How does a binder grip the face of a β-sheet where greasy side chains lie among polar ones? It has to cover the hydrocarbon while giving partners to the polar groups it takes away from water. Here the sheet belongs to a thioesterase domain-containing protein from Bacillales, and the binder is a nanobody. Every structure and every verdict on binding comes from computation, not experiment.

Target: MEPKNAVSPQFQHLMERARNTFWEYLGCEIVEAAADKVVVRLVAQQHHLNLIGIVHGGVTSSMLDNAMGVVLMLARPDDKIVTTNLNVQFVAPMQPGELYVTAEIVHQSRKMLTAIGRVTDAEGRLGTFGTGTFRVI

Starting nanobody: QVQLQESGGGLVQAGGSLRLSCAASGSISSANLMGWYRQAPGKEREFVAAITYRGITIYADSVKGRFTISRDNAKNTVYLQMNSLKPEDTAVYYCAVIDLESGNKRYWGQGTQVTVSS

In silico complex, binder last:
């Protein structure tokens, strides 16, 4: 495995910025980073579950926003980027265990960026996907 | 405004194939997601597949490996190649377009019936 951006200064700085934030609290870990794509892993445990014992929709929504934000920040390291819209589709229930969110850049303009993401289990089964719009501030 | 025109639905025997198409007209940005949803009688509308302008694809697990989504950006047209059809695939199939630069505004087609007989 050769993640091309794993040792870049921007990637290392981003990882340092993630400490003691919602990223770390949620349990996110970058496992792949490329020019317009990232993969983030989260091991869903008891505290990630909703009242019926499946992974909380807020958890997968947060994974989407986190991963989309990271891929855009890596692409635009000198810009401050904020989420303006997140659309989430919950297409199948997800069980505790390893979850992976893959986020990819869809389009970039001067002030507006768009991304897509999907959350899968360890077998690659889709549970949640989403689209997001972000603005440079 | 965006208008969606679906075609290609019909009756097919189990194990057969069908190709749906949906042409979008009107003003949409290149930052869009085109896709397909379906609704069987008495069930909620469910996601089938989607594809971005750049060709990034997403599939529901129930169709992965059997269905292939593709698009022609010059014609603003999305296609769904449906192979190895099962009676459980019987539904009205709806084309959808999501324009990411218009705040994820979603447009729906009128639907096309797909019926898979055993």
């Amino acid at each position: 495995m050769e993640p091309k951006n794993a040792v870049s200064p921007q990637f290392q700085h981003l990882m340092e910025r993630a400490r003691n934030t919602f990223w770390e609290y949620l349990g996110c870990e970058i496992v792949e980073a490329a020019a317009d794509k990232v993969v983030v892993r989260l091991v869903a445990q008891q505290h990630h579950l909703n009242l019926i014992g499946i992974v909380h929709g807020g958890v997968t929504s947060s994974m989407l926003d986190n991963a989309m934000g990271v891929v855009l920040m890596l692409a635009r390291p000198d810009d401050k980027i904020v989420t303006t819209n997140l659309n989430v589709q919950f297409v199948a229930p997800m069980q505790p265990g390893e979850l992976y969110v893959t986020a990819e850049i869809v389009h970039q303009s001067r002030k507006m960026l768009t991304a897509i993401g999907r959350v899968t289990d360890a077998e690659g089964r889709l549970g949640t996907f989403g689209t997001g719009t972000f603005r440079v501030i | 405004q965006v208008q969606l025109q679906e075609s290609g639905g019909g009756l097919v025997q189990a194990g057969g194939s069908l190709r749906l198409s949906c042409a979008a007209s009107g003003s949409i940005s290149s930052a869009n997601l085109m896709g397909w949803y379906r609704q069987a009688p008495g069930k909620e509308r469910e996601f089938v597949a989607a594809i971005t302008y750049r060709g990034i694809t997403i599939y529901a697990d129930s169709v992965k490996g059997r269905f292939t989504i593709s698009r022609d950006n010059a014609k603003n047209t999305v296609y769904l190649q449906m192979n190895s059809l099962k009676p459980e695939d019987t539904a009205v199939y709806y084309c959808a377009v999501i324009d990411l630069e218009s705040g994820n505004k979603r447009y729906w087609g009128q639907g096309t019936q797909v019926t898979v007989s055993s």

Residues are numbered sequentially along each chain, not by an antibody scheme. Each trial mutates the reference, the best design so far.

In the binder's CDR3, Leu100 rests on the target's Val106, Thr114 and Thr131. Does predicted binding drop with L100F?

Result: Yes, it drops. The variant cannot be placed reliably, perhaps because a rigid aromatic ring fits poorly among these short, branched side chains.

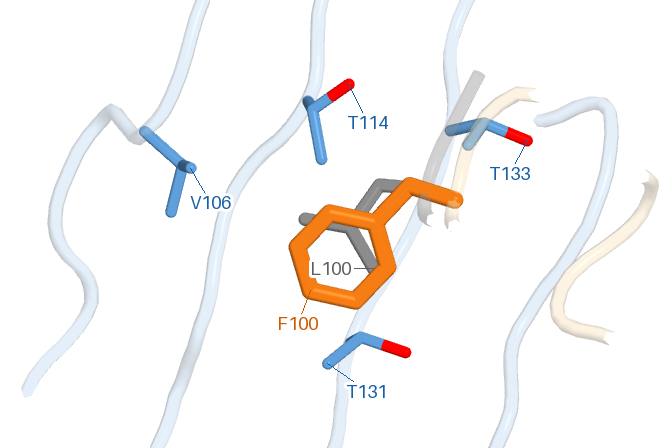
L100F beside target Val106, Thr114, Thr131 and Thr133, with the old side chain gray, the new one orange and target residues blue. Dashes in these pictures mark polar contacts in a single prediction; the text follows the consensus of the predictions, so the two can differ.

The binder's CDR2 Arg54 forms a salt bridge with target Asp36, hydrogen-bonds to the Ile105 backbone and touches Val106. Its Gly103 grazes target Asn85. Is R54L+G103T a predicted gain, loss or neutral change?

Result: A loss, with no dependable pose. Leucine cannot make arginine's polar bonds, though the threonine could also be responsible.

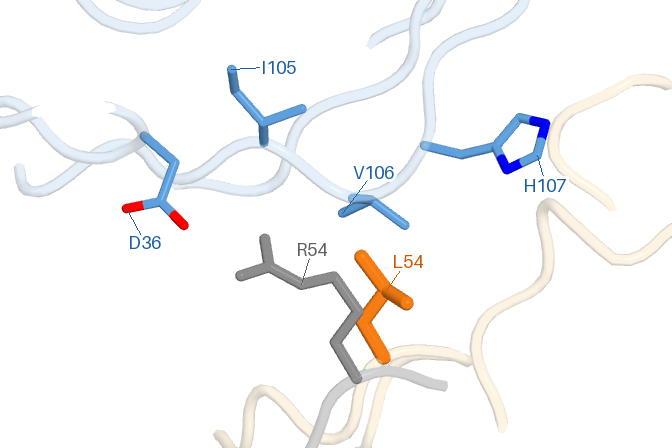
R54L with target Asp36, Ile105, Val106 and His107.

Binder Ser29 has no lasting contact, whereas Ile58 lies against the target's Ile116, Leu126 and Phe129. Does S29F+I58A compromise predicted binding?

Result: Yes, it is compromised, and the placement is uncertain. Alanine probably leaves that hydrophobic patch poorly covered, but its effect cannot be separated from the phenylalanine's.

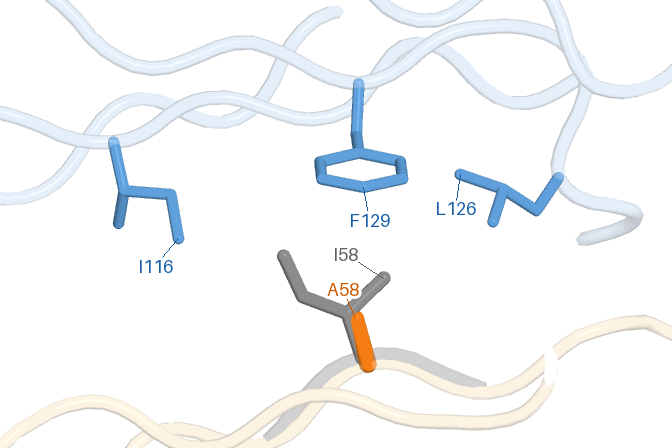
I58A laid onto the reference pose, near target Ile116, Leu126 and Phe129.

Ile98, in the binder's CDR3, makes no consistent contact with the target. How does I98T stack up against the reference on predicted binding?

Result: Far ahead, and it becomes the reference. Thr98 only brushes target Thr131. Elsewhere, binder Asp61 gains a hydrogen bond to the target's Leu126 backbone, and the binder's Gly103 backbone gains one to target Asn85, while binder Arg106 loses its bond to target Asn87. The benefit may be indirect, with a smaller, more polar residue letting the loop settle differently.

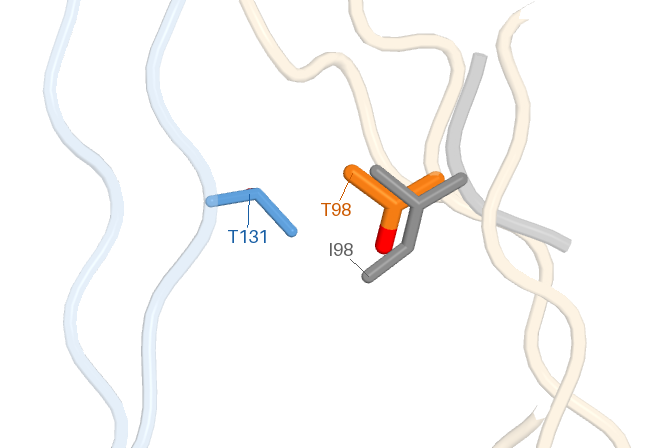
I98T next to target Thr131.

Binder Ser30 skims target His107, and Gly103 has its backbone bond to target Asn85. Which way does predicted affinity move with S30R+G103I?

Result: Downward. Arg30 finds no stable partner, Ile103 merely grazes Asn85, and binder Asp61 loses its bond to target Leu126. Glycine may permit a backbone shape that branched residues resist, although neither substitution tried at 103 comes alone.

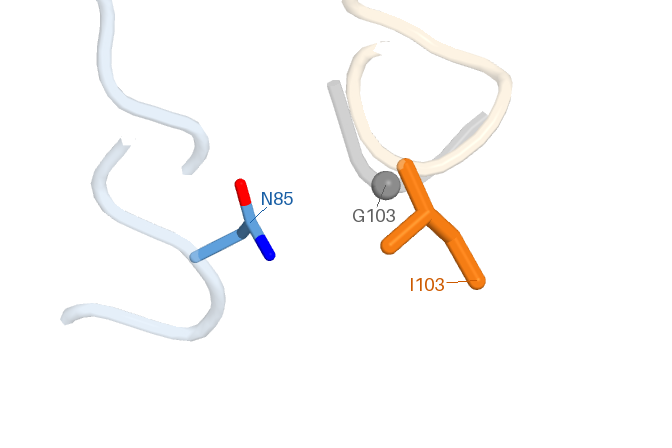
G103I next to target Asn85.

Binder Ile56 touches target Glu104 and Ile116, while binder Ile58 covers Ile116, Leu126 and Phe129. Does computed binding fall with I56V+I58V?

Result: Yes, it falls. Both valines lose Ile116 while keeping the other partners, suggesting that isoleucine's extra carbon supplies needed reach. The backbone bonds gained with I98T also disappear, though binder Arg106 regains target Asn87.

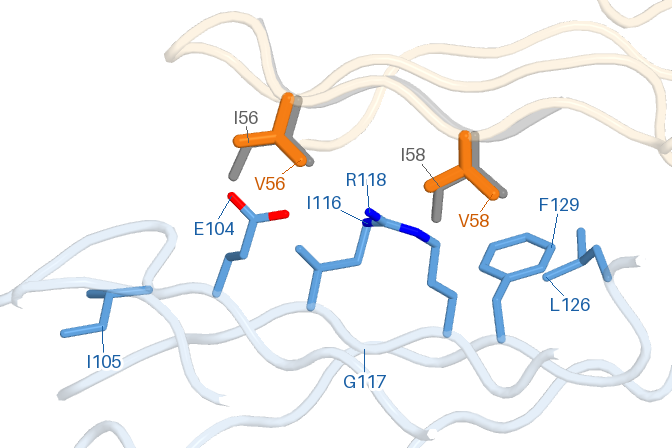
I56V+I58V with target Glu104, Ile116, Leu126 and Phe129.

Binder Tyr53 leans on target Val106 and His107. Binder Leu100 touches Val106, Thr114 and Thr131, and its backbone bonds to target Thr133. Would Y53M+L100T be modelled as gain, loss or neutral?

Result: A large loss, without a trustworthy pose. Threonine may be too short to fill leucine's place, and removing the tyrosine ring may add to the cost.

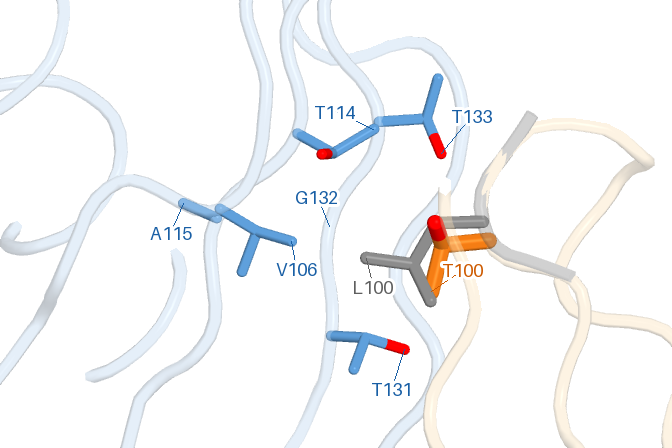
L100T with target Val106, Thr114, Thr131 and Thr133.

The binder's Glu101 hydrogen-bonds to target His107 and sits against Met112. Does E101Q compromise expected binding?

Result: Yes, it weakens it. Gln101 keeps both contacts, and binder Lys64 gains a bond to the target's Gly124 backbone, so the contacts do not explain the decline. The missing negative charge may matter.

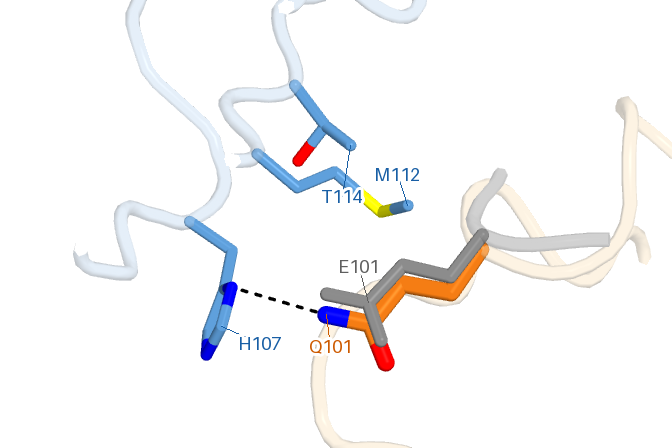
E101Q with target His107, Met112 and Thr114.

Binder Arg54 still engages target Asp36, Ile105 and Val106, and the binder's own Arg106 hydrogen-bonds to target Gln89. Where does R54N+R106L stand against the reference in predicted binding?

Result: Ahead of it, so both mutations join I98T in the new reference. Asn54 gives up the salt bridge but bonds to the backbone of both Ile105 and Val106, still touching the latter. Leu106 has no regular contact. A short amide plausibly suits this exposed stretch of backbone, but either mutation could supply the gain.

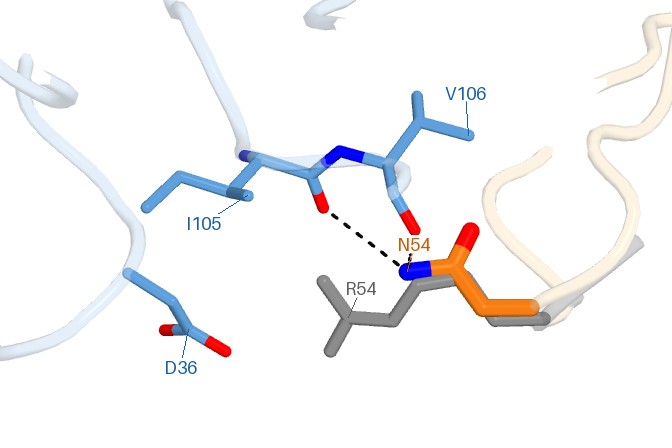
R54N with target Asp36, Ile105 and Val106.

Binder Tyr59 lightly touches target Leu126, and Glu101 still meets target His107 and Met112. In which direction does Y59F+E101Q move predicted affinity?

Result: Downward. Both new residues keep the old contacts, but binder Leu33 slips off target Ile116. Since E101Q alone also fell behind, the tyrosine's lost hydroxyl need not be the cause.

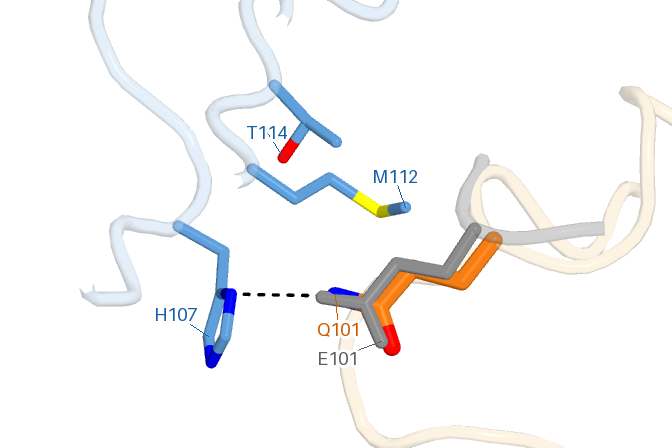
E101Q shown with target His107, Met112 and Thr114.

In the binder's CDR1, Leu33 sits on target Ile116. Does modelled binding drop with L33W?

Result: Yes, sharply. Trp33 contacts target Phe129 and Thr131 instead. Binder Ile58 and Asn104 pick up contacts, but the bonds from binder Leu100 to target Thr133 and from binder Glu101 to target His107 vanish. The bulky indole seems to push CDR3 out of position.

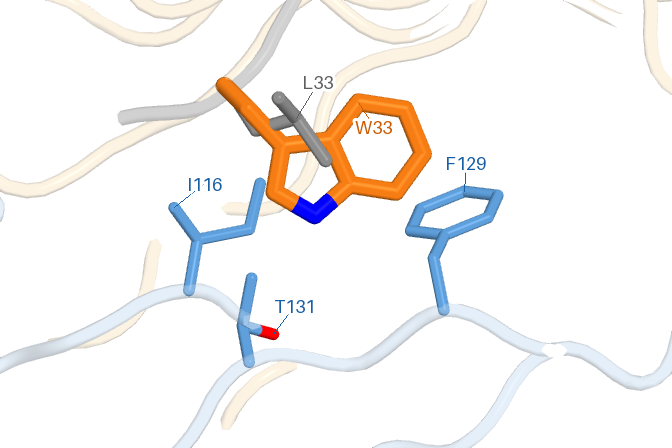
L33W with target Ile116, Phe129 and Thr131.

Binder Thr52 nestles against the target's Val106 and Ile116. Is T52Y expected to be a gain, a loss or neutral?

Result: A large loss. No convincing pose emerges, probably because a space suited to threonine cannot take a phenol ring.

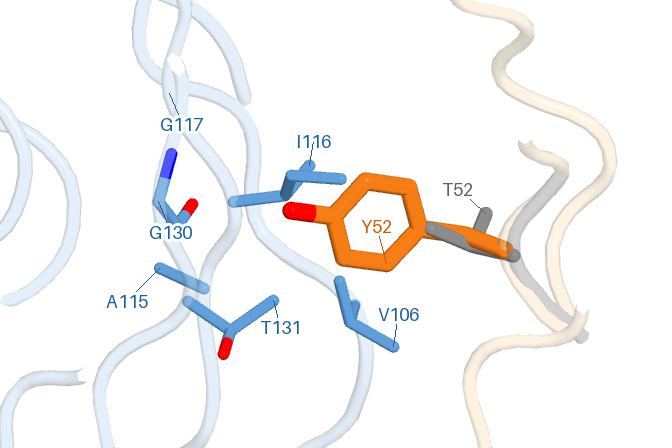
T52Y laid onto the reference pose, near target Val106, Ala115 and Ile116.

In the present reference, binder Leu100 touches target Thr114 and Thr131, with its backbone bonded to Thr133. Does L100M compromise predicted binding?

Result: It doesn't; it strengthens it, and Met100 enters the reference. Methionine keeps those contacts and also reaches target Val106 and Ala115. Its flexible, unbranched chain probably follows the surface in a way that leucine, phenylalanine and threonine cannot.

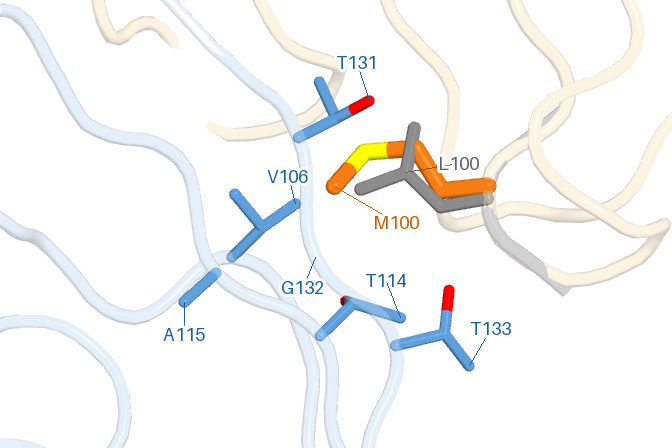
L100M with target Val106, Thr114, Ala115, Thr131 and Thr133.

Binder Asn54 holds the backbone of target Ile105 and Val106, and binder Ile58 covers Ile116, Leu126 and Phe129. How does N54Y+I58K compare with the reference on computed binding?

Result: Far behind, with no secure placement. Tyrosine removes the compact amide and lysine brings charge to a greasy patch; either could be enough.

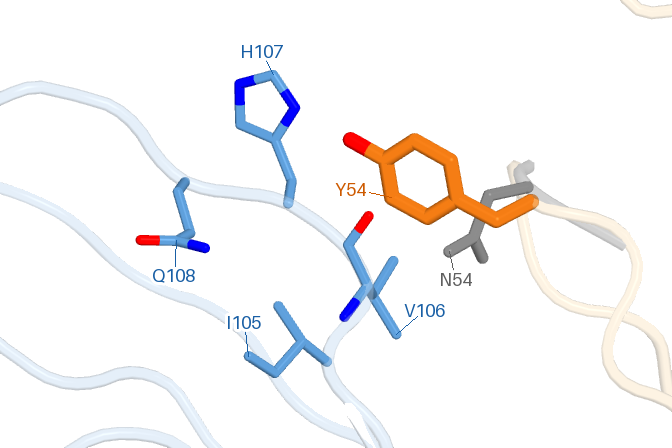
N54Y laid onto the reference pose, near target Ile105, Val106, His107 and Gln108.

Binder Met100 spans target Val106, Thr114, Ala115 and Thr131, while binder Asn104 hydrogen-bonds to Asn85 and Thr131 and touches Asn87. Which way does expected affinity go with M100H+N104L?

Result: Steeply downward. His100 bonds to Thr131 but loses Val106, Ala115 and the backbone bond to Thr133. Leu104 touches both target asparagines without hydrogen-bonding, and binder Ala31, Leu33 and Lys64 lose contacts too. Each residue seems mismatched in polarity to its site, though their shares are unknown.

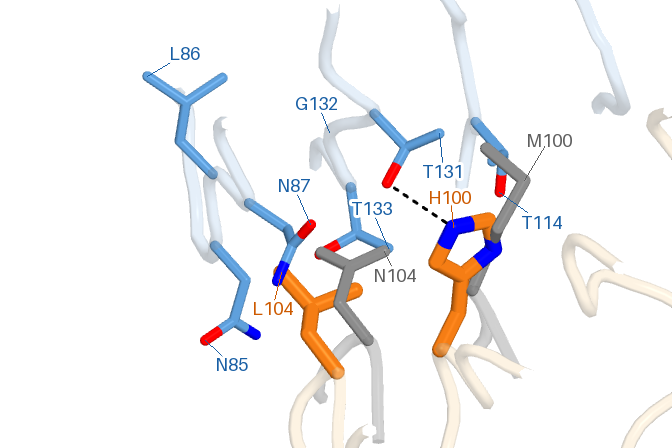
M100H+N104L with target Asn85, Asn87, Thr114, Thr131 and Thr133.

Binder Ala31 touches the target's His107 and Thr114. Does predicted binding drop with A31R?

Result: No, it holds about steady, and the reference keeps alanine. Arg31 adds a hydrogen bond to His107 but leaves Thr114. Binder Tyr53 gains a bond to the target's Val106 backbone, while binder Lys64 loses its bond to target Gly124. These exchanges appear to cancel.

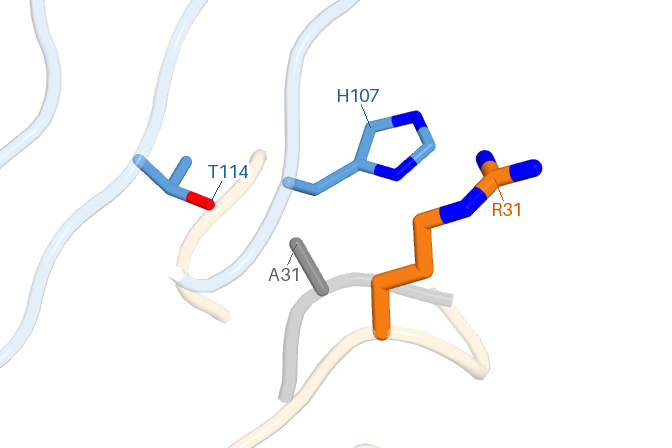
A31R with target His107 and Thr114.

Binder Asn54 bonds to the target backbone at Ile105 and Val106, and binder Ile56 touches Glu104 and Ile116. Does N54H+I56V count as a predicted gain, loss or neutral change?

Result: A large loss. His54 retains only the bond to Val106, Val56 again falls short of Ile116, and binder Thr52 loses target Val106. Together the mutations probably loosen CDR2's hold.

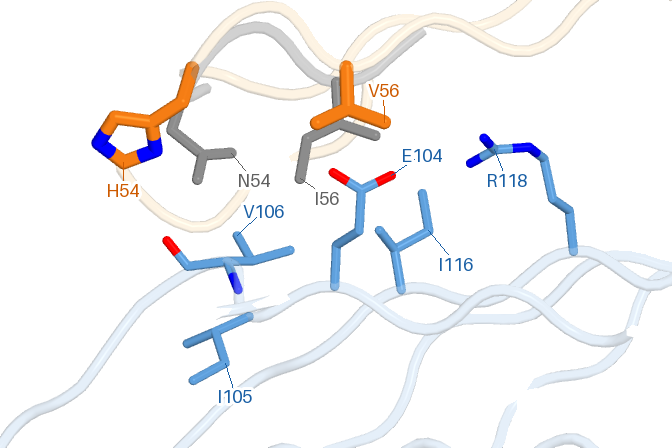
N54H+I56V with target Glu104, Ile105, Val106 and Ile116.

The best design overall carries R54N+I98T+L100M+R106L. It has a confidently modelled interface and is predicted to bind far better than the starting nanobody.

Final nanobody: QVQLQESGGGLVQAGGSLRLSCAASGSISSANLMGWYRQAPGKEREFVAAITYNGITIYADSVKGRFTISRDNAKNTVYLQMNSLKPEDTAVYYCAVTDMESGNKLYWGQGTQVTVSS

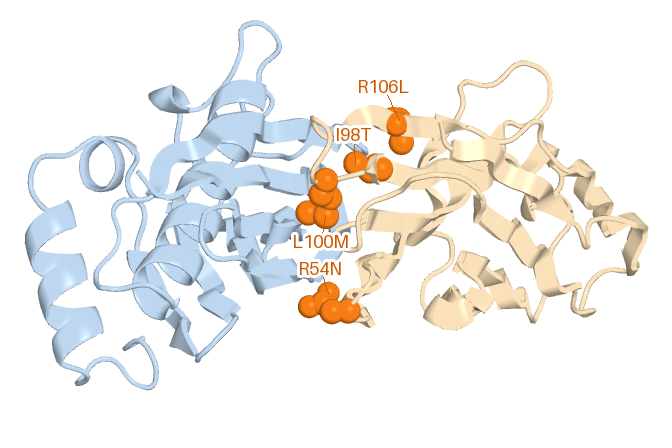
The whole final complex, with the target pale blue, the binder pale orange and side chains that differ from the start as orange spheres.

So what does this target want? The predictions favor closely fitted nonpolar side chains over its hydrophobic patch: binder Leu33, Ile56 and Ile58 on target Ile116, a small Thr52 beside them, and framework Phe47 on target Val91, Leu126 and Phe129. At binder position 100, they favor a flexible methionine reaching target Val106, Thr114, Ala115 and Thr131.

Around that core, the favored design supplies polar partners. Binder Asn54 meets the target backbone at Ile105 and Val106, binder Asn104 meets target Asn85 and Thr131, and binder Asp61 and Lys64 meet the target backbone at Leu126 and Gly124. The predictions also prefer threonine to isoleucine at binder position 98 and glutamate to glutamine at 101, for reasons the direct contacts leave open.

They argue against large rings at binder positions 33, 52 and 100, and against shortening the isoleucines at 56 and 58. On evidence from paired mutations only, they also discourage charge at 58, a branched residue at 103, and replacing the amides at 54 and 104.